Biochemist: The target is a DUF86 domain-containing protein from Thermus: MPRELRAYLWDILQAGREVLAFLGEKDFPSFAQDPLLRAAVERKLEVIGEALAQALKHFPDLRESFPEAPRVIAMRNRLIHAYAQVDPAVVYGVVRGHLPELLAKVEARLRGLGEVGE

The starting minibinder is: SEAQDLIDDLEAIADALIYFRPEFKGMKMKVISITPKAVEIKLTLKNGKTYEAIFPLTNDSSINLEKFKKFFQKILEKLKELGEVNQ

In silico complex, binder last:
């Protein structure tokens, strides 16, 4: 695995684990009513989406390996360009619906394929 | 595309409204078609039973998201009333 790709995937995994730890078992109403939590989650989604965008820009063959990536990258683009805030239900739903599967694939790539393919 | 962005947003909203709700565990909503005037959704329950509904669209995407929250919450409440989900 190229050194730059490993660095991008590591950044994604670490930031993603932080998002899931920040949320814990909080439901959507708890998330929506906590502006500090929302800001922290949104900031980490920006980090994740940026690292994904860079990884796919430099290693485009990976696009099929991470089917969740376009949704997470699109979320990052909205978070950095939105003049109005993004609907917190959309943010929460992207995290709960896509992030765990993305991180599982990122972790598997770092652990298994990296050891075999390097 | 704008259509795929709307689909993604509606599915994310559904996920947010059902997540960590024990009565809706295993439930999934998917958009199965979209036109300029309406979205058709398919709701799949844990037992595999499905329901379809049509959500009418307006020209304002932010109004559509707010209306969809109310629309989907009404569907969830109806399913609870009919005994189709745990209470």
């Amino acid at each position: 695995m190229p050194r730059e790709l490993r660095a991008y995937l590591w950044d994604i995994l670490q930031a993603g684990r932080e998002v899931l730890a920040f949320l814990g078992e909080k439901d959507f109403p708890s998330f929506a009513q906590d502006p500090l939590l929302r800001a922290a989650v949104e900031r980490k989604l920006e980090v994740i989406g940026e690292a994904l965008a860079q990884a796919l820009k430099h290693f485009p063959d990976l696009r099929e390996s991470f089917p969740e990536a376009p949704r997470v990258i699109a979320m990052r683009n909205r978070l950095i360009h939105a003049y109005a805030q993004v609907d917190p239900a959309v943010v929460y739903g992207v995290v709960r619906g896509h992030l765990p599967e993305l991180l599982a694939k990122v972790e598997a790539r770092l652990r298994g394929l990296g050891e075999v393919g390097e | 595309s704008e259509a795929q962005d709307l689909i993604d947003d509606l599915e994310a909203i559904a996920d947010a409204l059902i997540y960590f709700r024990p009565e809706f565990k295993g439930m999934k909503m998917k958009v199965i078609s979209i036109t300029p005037k309406a979205v058709e959704i398919k709701l799949t329950l844990k037992n595999g039973k499905t329901y379809e509904a049509i959500f009418p669209l307006t020209n304002d995407s932010s109004i559509n998201l707010e209306k969809f929250k109310k629309f989907f919450q009404k569907i969830l409440e109806k399913l609870k009333e009919l005994g189709e989900v745990n209470q």

Structural biologist: Every structure and binding outcome here is a computer prediction, not a measurement.

Biochemist: Would swapping the starting binder for the D15A, A16F mutant improve our hit?

Structural biologist: No, it's a predicted setback. In the binder's first helix, position 15 still only grazes target G93 and G97, now H98 too. Phenylalanine at 16 meets the same target residues as alanine: F28, A89 and Y92. Some contacts form elsewhere, but binder D8, D9 and A12 each lose one, so the ring may shift the helix. We keep the start.

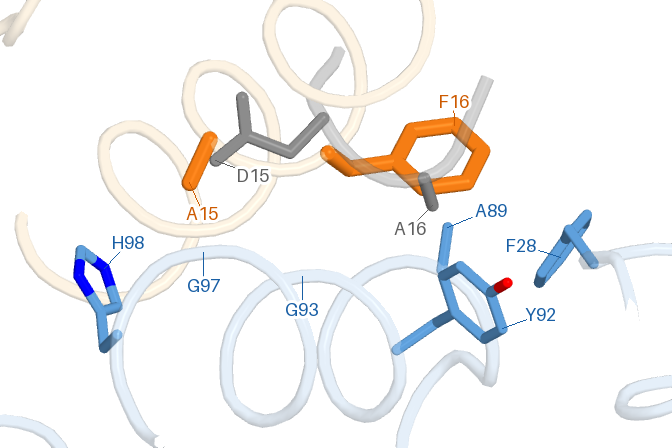
D15A and A16F near target F28, A89, Y92 and G93, with old side chains gray, new ones orange and target residues blue. In every panel, a dashed line is a polar contact in that particular model; only those that persist from model to model count as bonds in the text.

Biochemist: If I introduce D8L and A12R, does binding go down?

Structural biologist: Yes, predicted binding drops sharply, with no reliable pose. Binder D8 originally touches target R71, while A12 nestles against target V90 and G93. Arginine may not fit that close approach, though removing the acid could also matter.

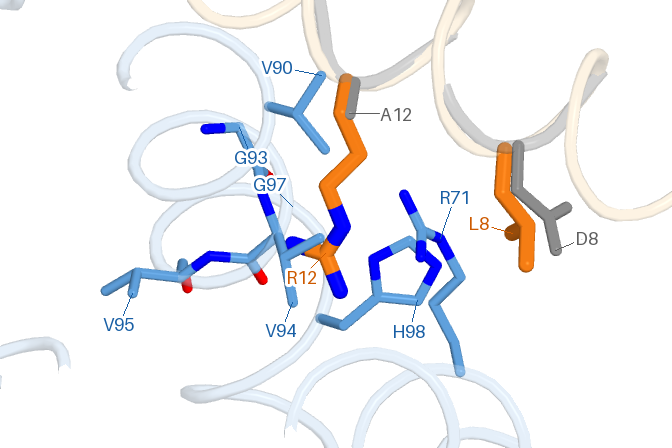
D8L and A12R, overlaid on the earlier pose, near target R71, V90 and G93.

Biochemist: Before I order F20A with L65I, does it hurt binding?

Structural biologist: Yes, modelled binding suffers. Binder F20 lies against target E25, K26 and R96, whereas alanine makes no lasting contact. In the second helix, I65 leans more on target D87 than leucine does, but binder A16 and D9 lose contacts. Leaving position 20 unengaged may be the cost.

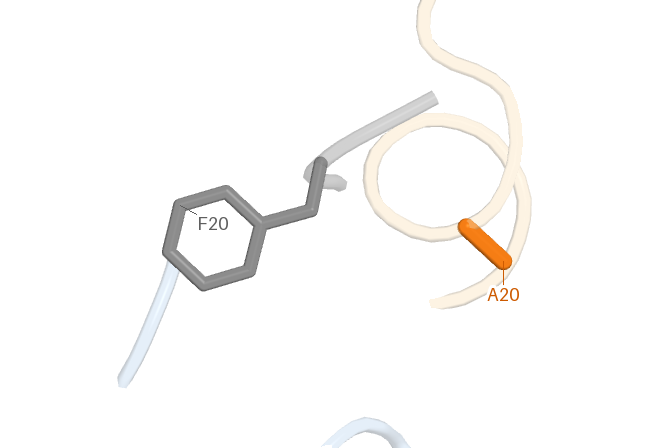
F20A, with the old binder overlaid on the new pose and no target residue near enough to draw.

Biochemist: Would switching to F20M with S62K improve our hit?

Structural biologist: Yes, a predicted improvement, and it becomes the running best. Flexible methionine trades the ring's contacts for target D27 and F28. Binder position 62 stays off the target with either residue. Binder E11 gains a salt bridge to target R71, and binder D15 settles against target G93 and G97, although D9 and A16 lose contacts. Neither substitution can take sole credit.

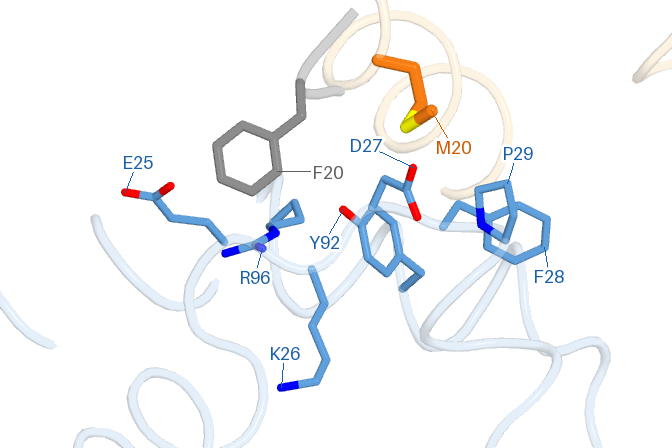
F20M near target K26, D27, F28 and R96.

Biochemist: If I add D8S, does binding go down?

Structural biologist: Yes, it's predicted to drop. In the running best, binder D8 forms a salt bridge with target R71. Neutral serine scarcely brushes that arginine, suggesting the charge matters.

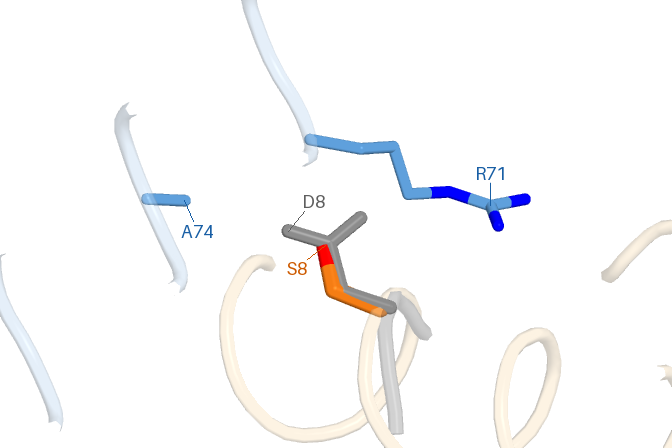
D8S near target R71 and A74.

Biochemist: Before E11D with A16L goes on the order sheet, does it hurt?

Structural biologist: Yes, predicted binding suffers badly, and the placement becomes uncertain. Aspartate shortens the binder acid that reaches target R71. Leucine adds bulk where binder A16 just skims target A89, Y92 and G93. Either could be responsible.

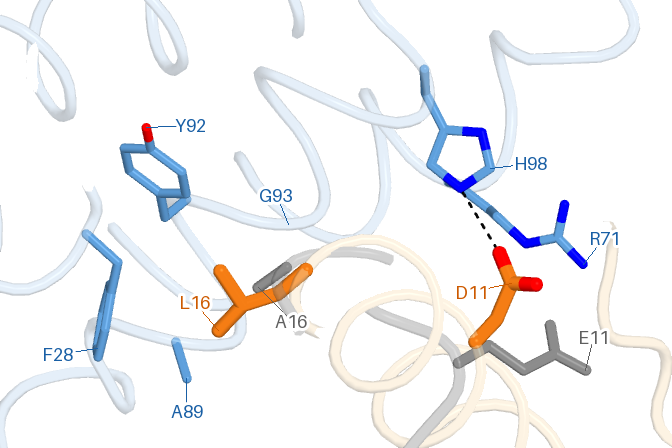
E11D and A16L near target R71, A89, Y92 and G93.

Biochemist: Would the Y19T, M20E mutant improve on the running best?

Structural biologist: No, it's a large predicted setback, without a dependable pose. Binder Y19 rests on target Y92 and R96 and hydrogen-bonds to R96; threonine probably lacks the reach. Glutamate also puts a negative charge where binder M20 touches target F28 and the acidic D27.

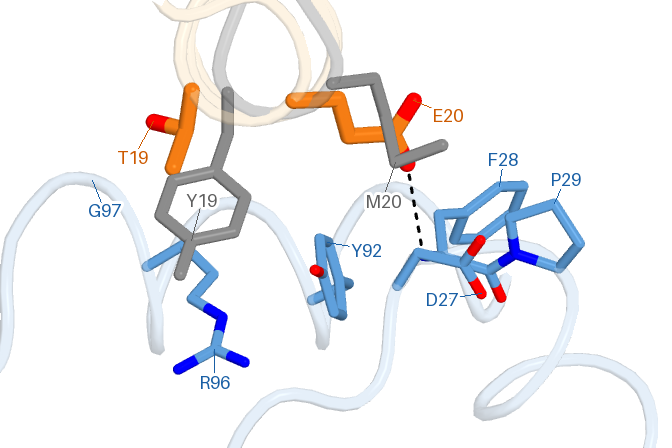
Y19T and M20E near target D27, F28, Y92 and R96.

Biochemist: If I introduce D15A alone, does binding go down?

Structural biologist: No, predicted binding goes up, and we carry it forward. Aspartate sits against target G93 and G97; alanine keeps the G93 contact. A small, uncharged group plausibly suits the bare backbone around glycines. Binder K28 also gains a salt bridge with target E101. This points to A16F as the earlier liability, although the background differs.

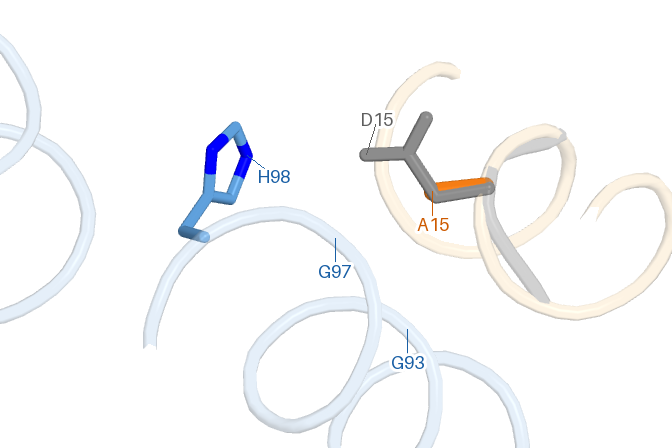
D15A near target G93, G97 and H98.

Biochemist: Before I order D5N with Y19H, does it hurt?

Structural biologist: Yes, modelled binding suffers greatly. Binder position 5 only brushes target R78 either way, and histidine preserves tyrosine's contacts with target Y92 and R96, hydrogen bond included. The contacts don't explain the loss, though removing a charge near R78 might contribute.

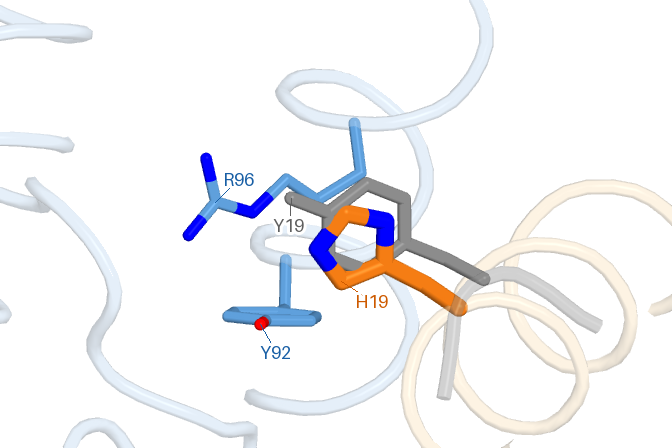
Y19H near target Y92 and R96.

Biochemist: Would Y19H with V39A improve our hit?

Structural biologist: No, a predicted setback. Histidine again holds target Y92 and R96. Binder position 39, in a strand, has no stable target contact before or after, yet binder A15 loses target G93. The cause is unclear, and the running best stays.

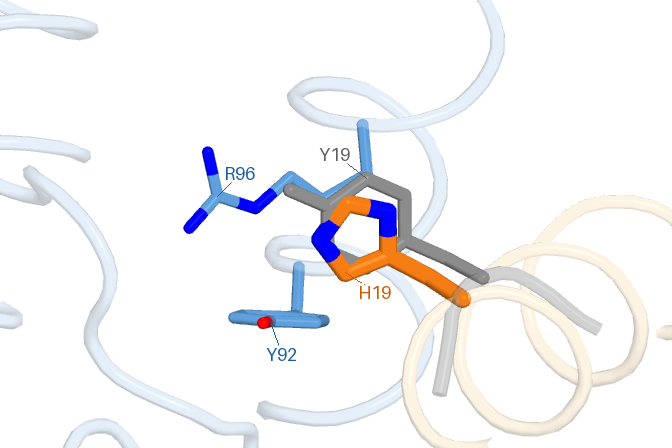
Y19H beside target Y92 and R96.

Biochemist: If I introduce D8P and A12V, does binding go down?

Structural biologist: Yes, predicted binding plunges, and no trustworthy pose emerges. Proline removes the salt bridge to target R71 and tends to disrupt helices. Branched valine may crowd target V90 and G93, where alanine fits.

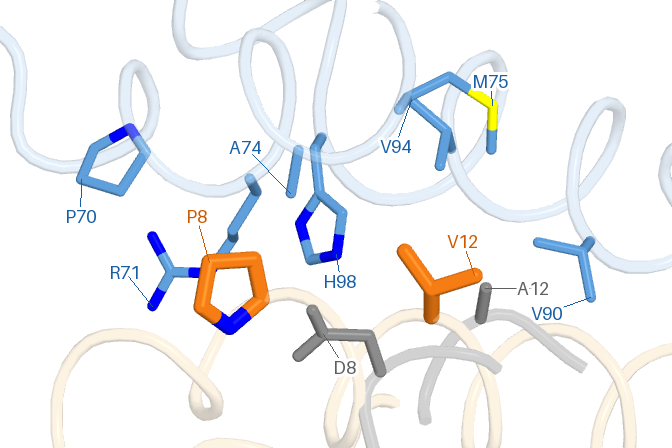
D8P and A12V near target R71, V90 and V94.

Biochemist: Before I order F72M, does it hurt?

Structural biologist: Yes, predicted binding suffers heavily. Neither side chain at this position in the binder's second helix steadily touches the target, but binder A15 loses target G93. Perhaps the ring supports the binder's fold; the interface contacts say little.

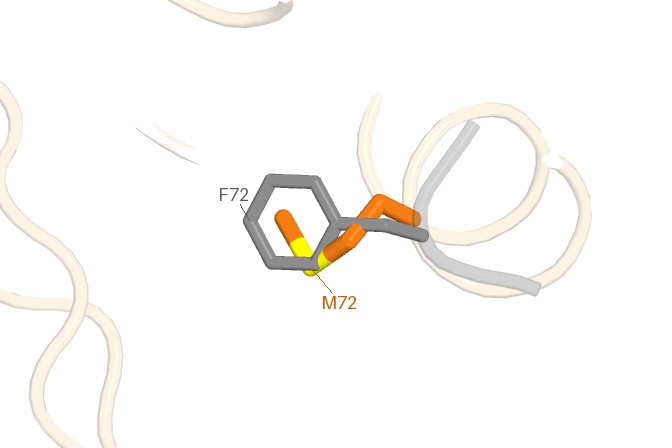
F72M, with no target residue near enough to draw.

Biochemist: Would swapping the running best for the Y19H, M20D mutant improve our hit?

Structural biologist: Yes, a predicted improvement, so both substitutions stay. Histidine retains the contacts with target Y92 and R96. Methionine rests on target F28 and P29, whereas aspartate touches target D27 and Y92 and hydrogen-bonds to Y92 and the backbone of F28. Those bonds may outweigh the repulsion from D27. Histidine's unchanged contacts make aspartate the likelier contributor, but it isn't tested alone.

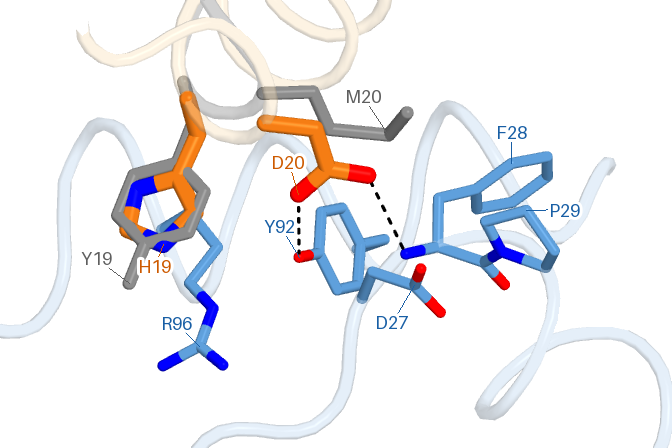
Y19H and M20D near target D27, F28, Y92 and R96.

Biochemist: If I introduce D9F and I13L, does binding go down?

Structural biologist: Yes, predicted binding drops steeply, leaving the pose uncertain. Binder D9 pairs with target R78 and touches V90, and phenylalanine can't form that salt bridge. Leucine also reshapes the side chain lying on target A89 and V90, so the blame may be shared.

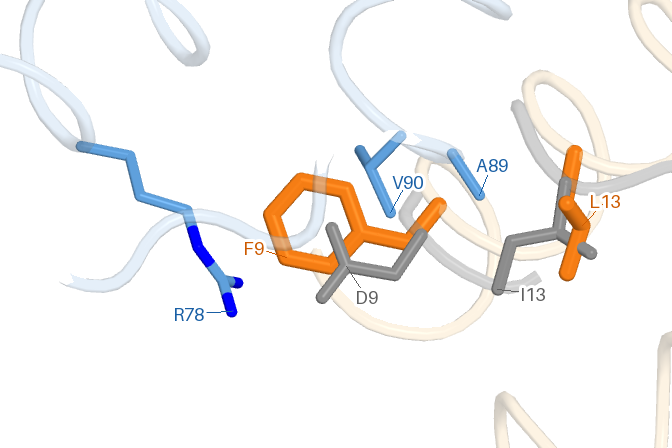
D9F and I13L near target R78, A89 and V90.

Biochemist: Before I order E11D with I13A, does it hurt?

Structural biologist: Yes, modelled binding suffers. The shorter acid exchanges its salt bridge with target R71 for a hydrogen bond to target H98. Alanine hardly reaches target A89, where isoleucine covers both A89 and V90. Both substitutions plausibly cost something.

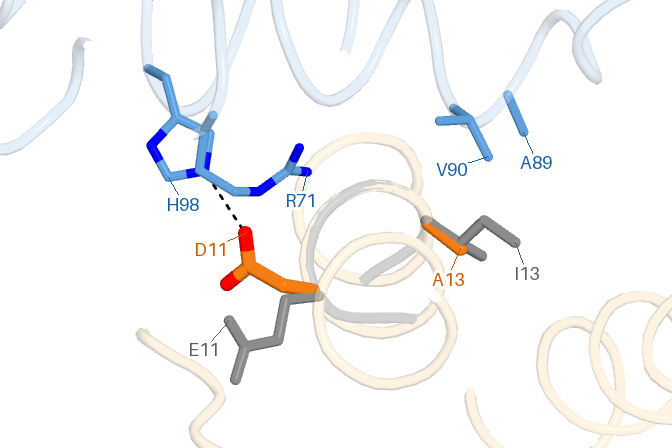
E11D and I13A near target R71, A89, V90 and H98.

Biochemist: Would D20E with K69R improve on the running best?

Structural biologist: No, it's a large predicted setback. Glutamate keeps the hydrogen bond to target Y92 but loses the one to F28's backbone. Binder position 69 trades its salt bridge with target D87 for contact with target F28, and binder H19 comes off target Y92. The longer side chains may shift the fit.

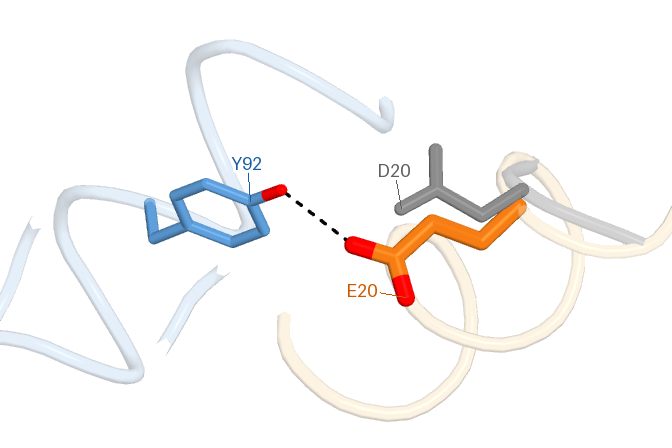
D20E near target Y92, with the old binder overlaid on the new pose.

Biochemist: Which design comes out best overall?

Structural biologist: The one carrying D15A, Y19H, F20D and S62K, predicted to bind far better than the start, with a confidently modelled interface: SEAQDLIDDLEAIAAALIHDRPEFKGMKMKVISITPKAVEIKLTLKNGKTYEAIFPLTNDSKINLEKFKKFFQKILEKLKELGEVNQ

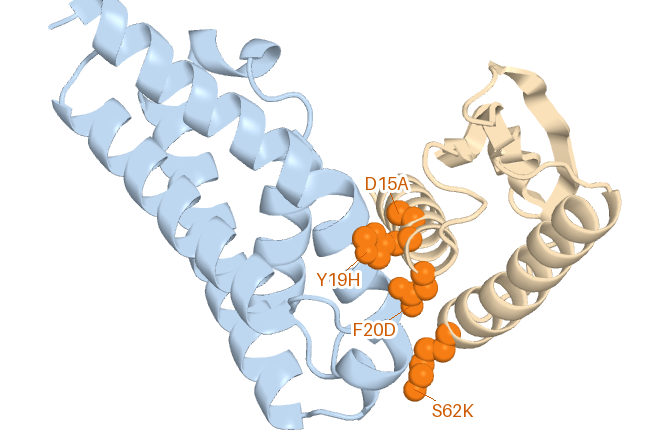
The final complex, with the target pale blue, the binder pale orange and side chains that differ from the start as orange spheres.

Biochemist: So what does this target want from a binder?

Structural biologist: The predictions favor a first helix with acids at one end: binder D8 and E11 for target R71, and binder D9 for target R78. In the middle, they favor alanines at binder 12, 15 and 16, close to target V90, G93 and Y92, with binder I13 covering target A89 and V90. Binder 19 suits a hydrogen-bonding ring, histidine or tyrosine, against target Y92 and R96. At binder 20, aspartate appears well sized to bond with target Y92 and the F28 backbone. Outside that helix, binder K28 and K69 pair with target E101 and D87.

They argue against removing those acids, shortening binder E11, enlarging 12 or 16, or placing glutamate at 20, though most of that evidence comes from paired substitutions. They also favor keeping binder F72, even without a steady contact to the target.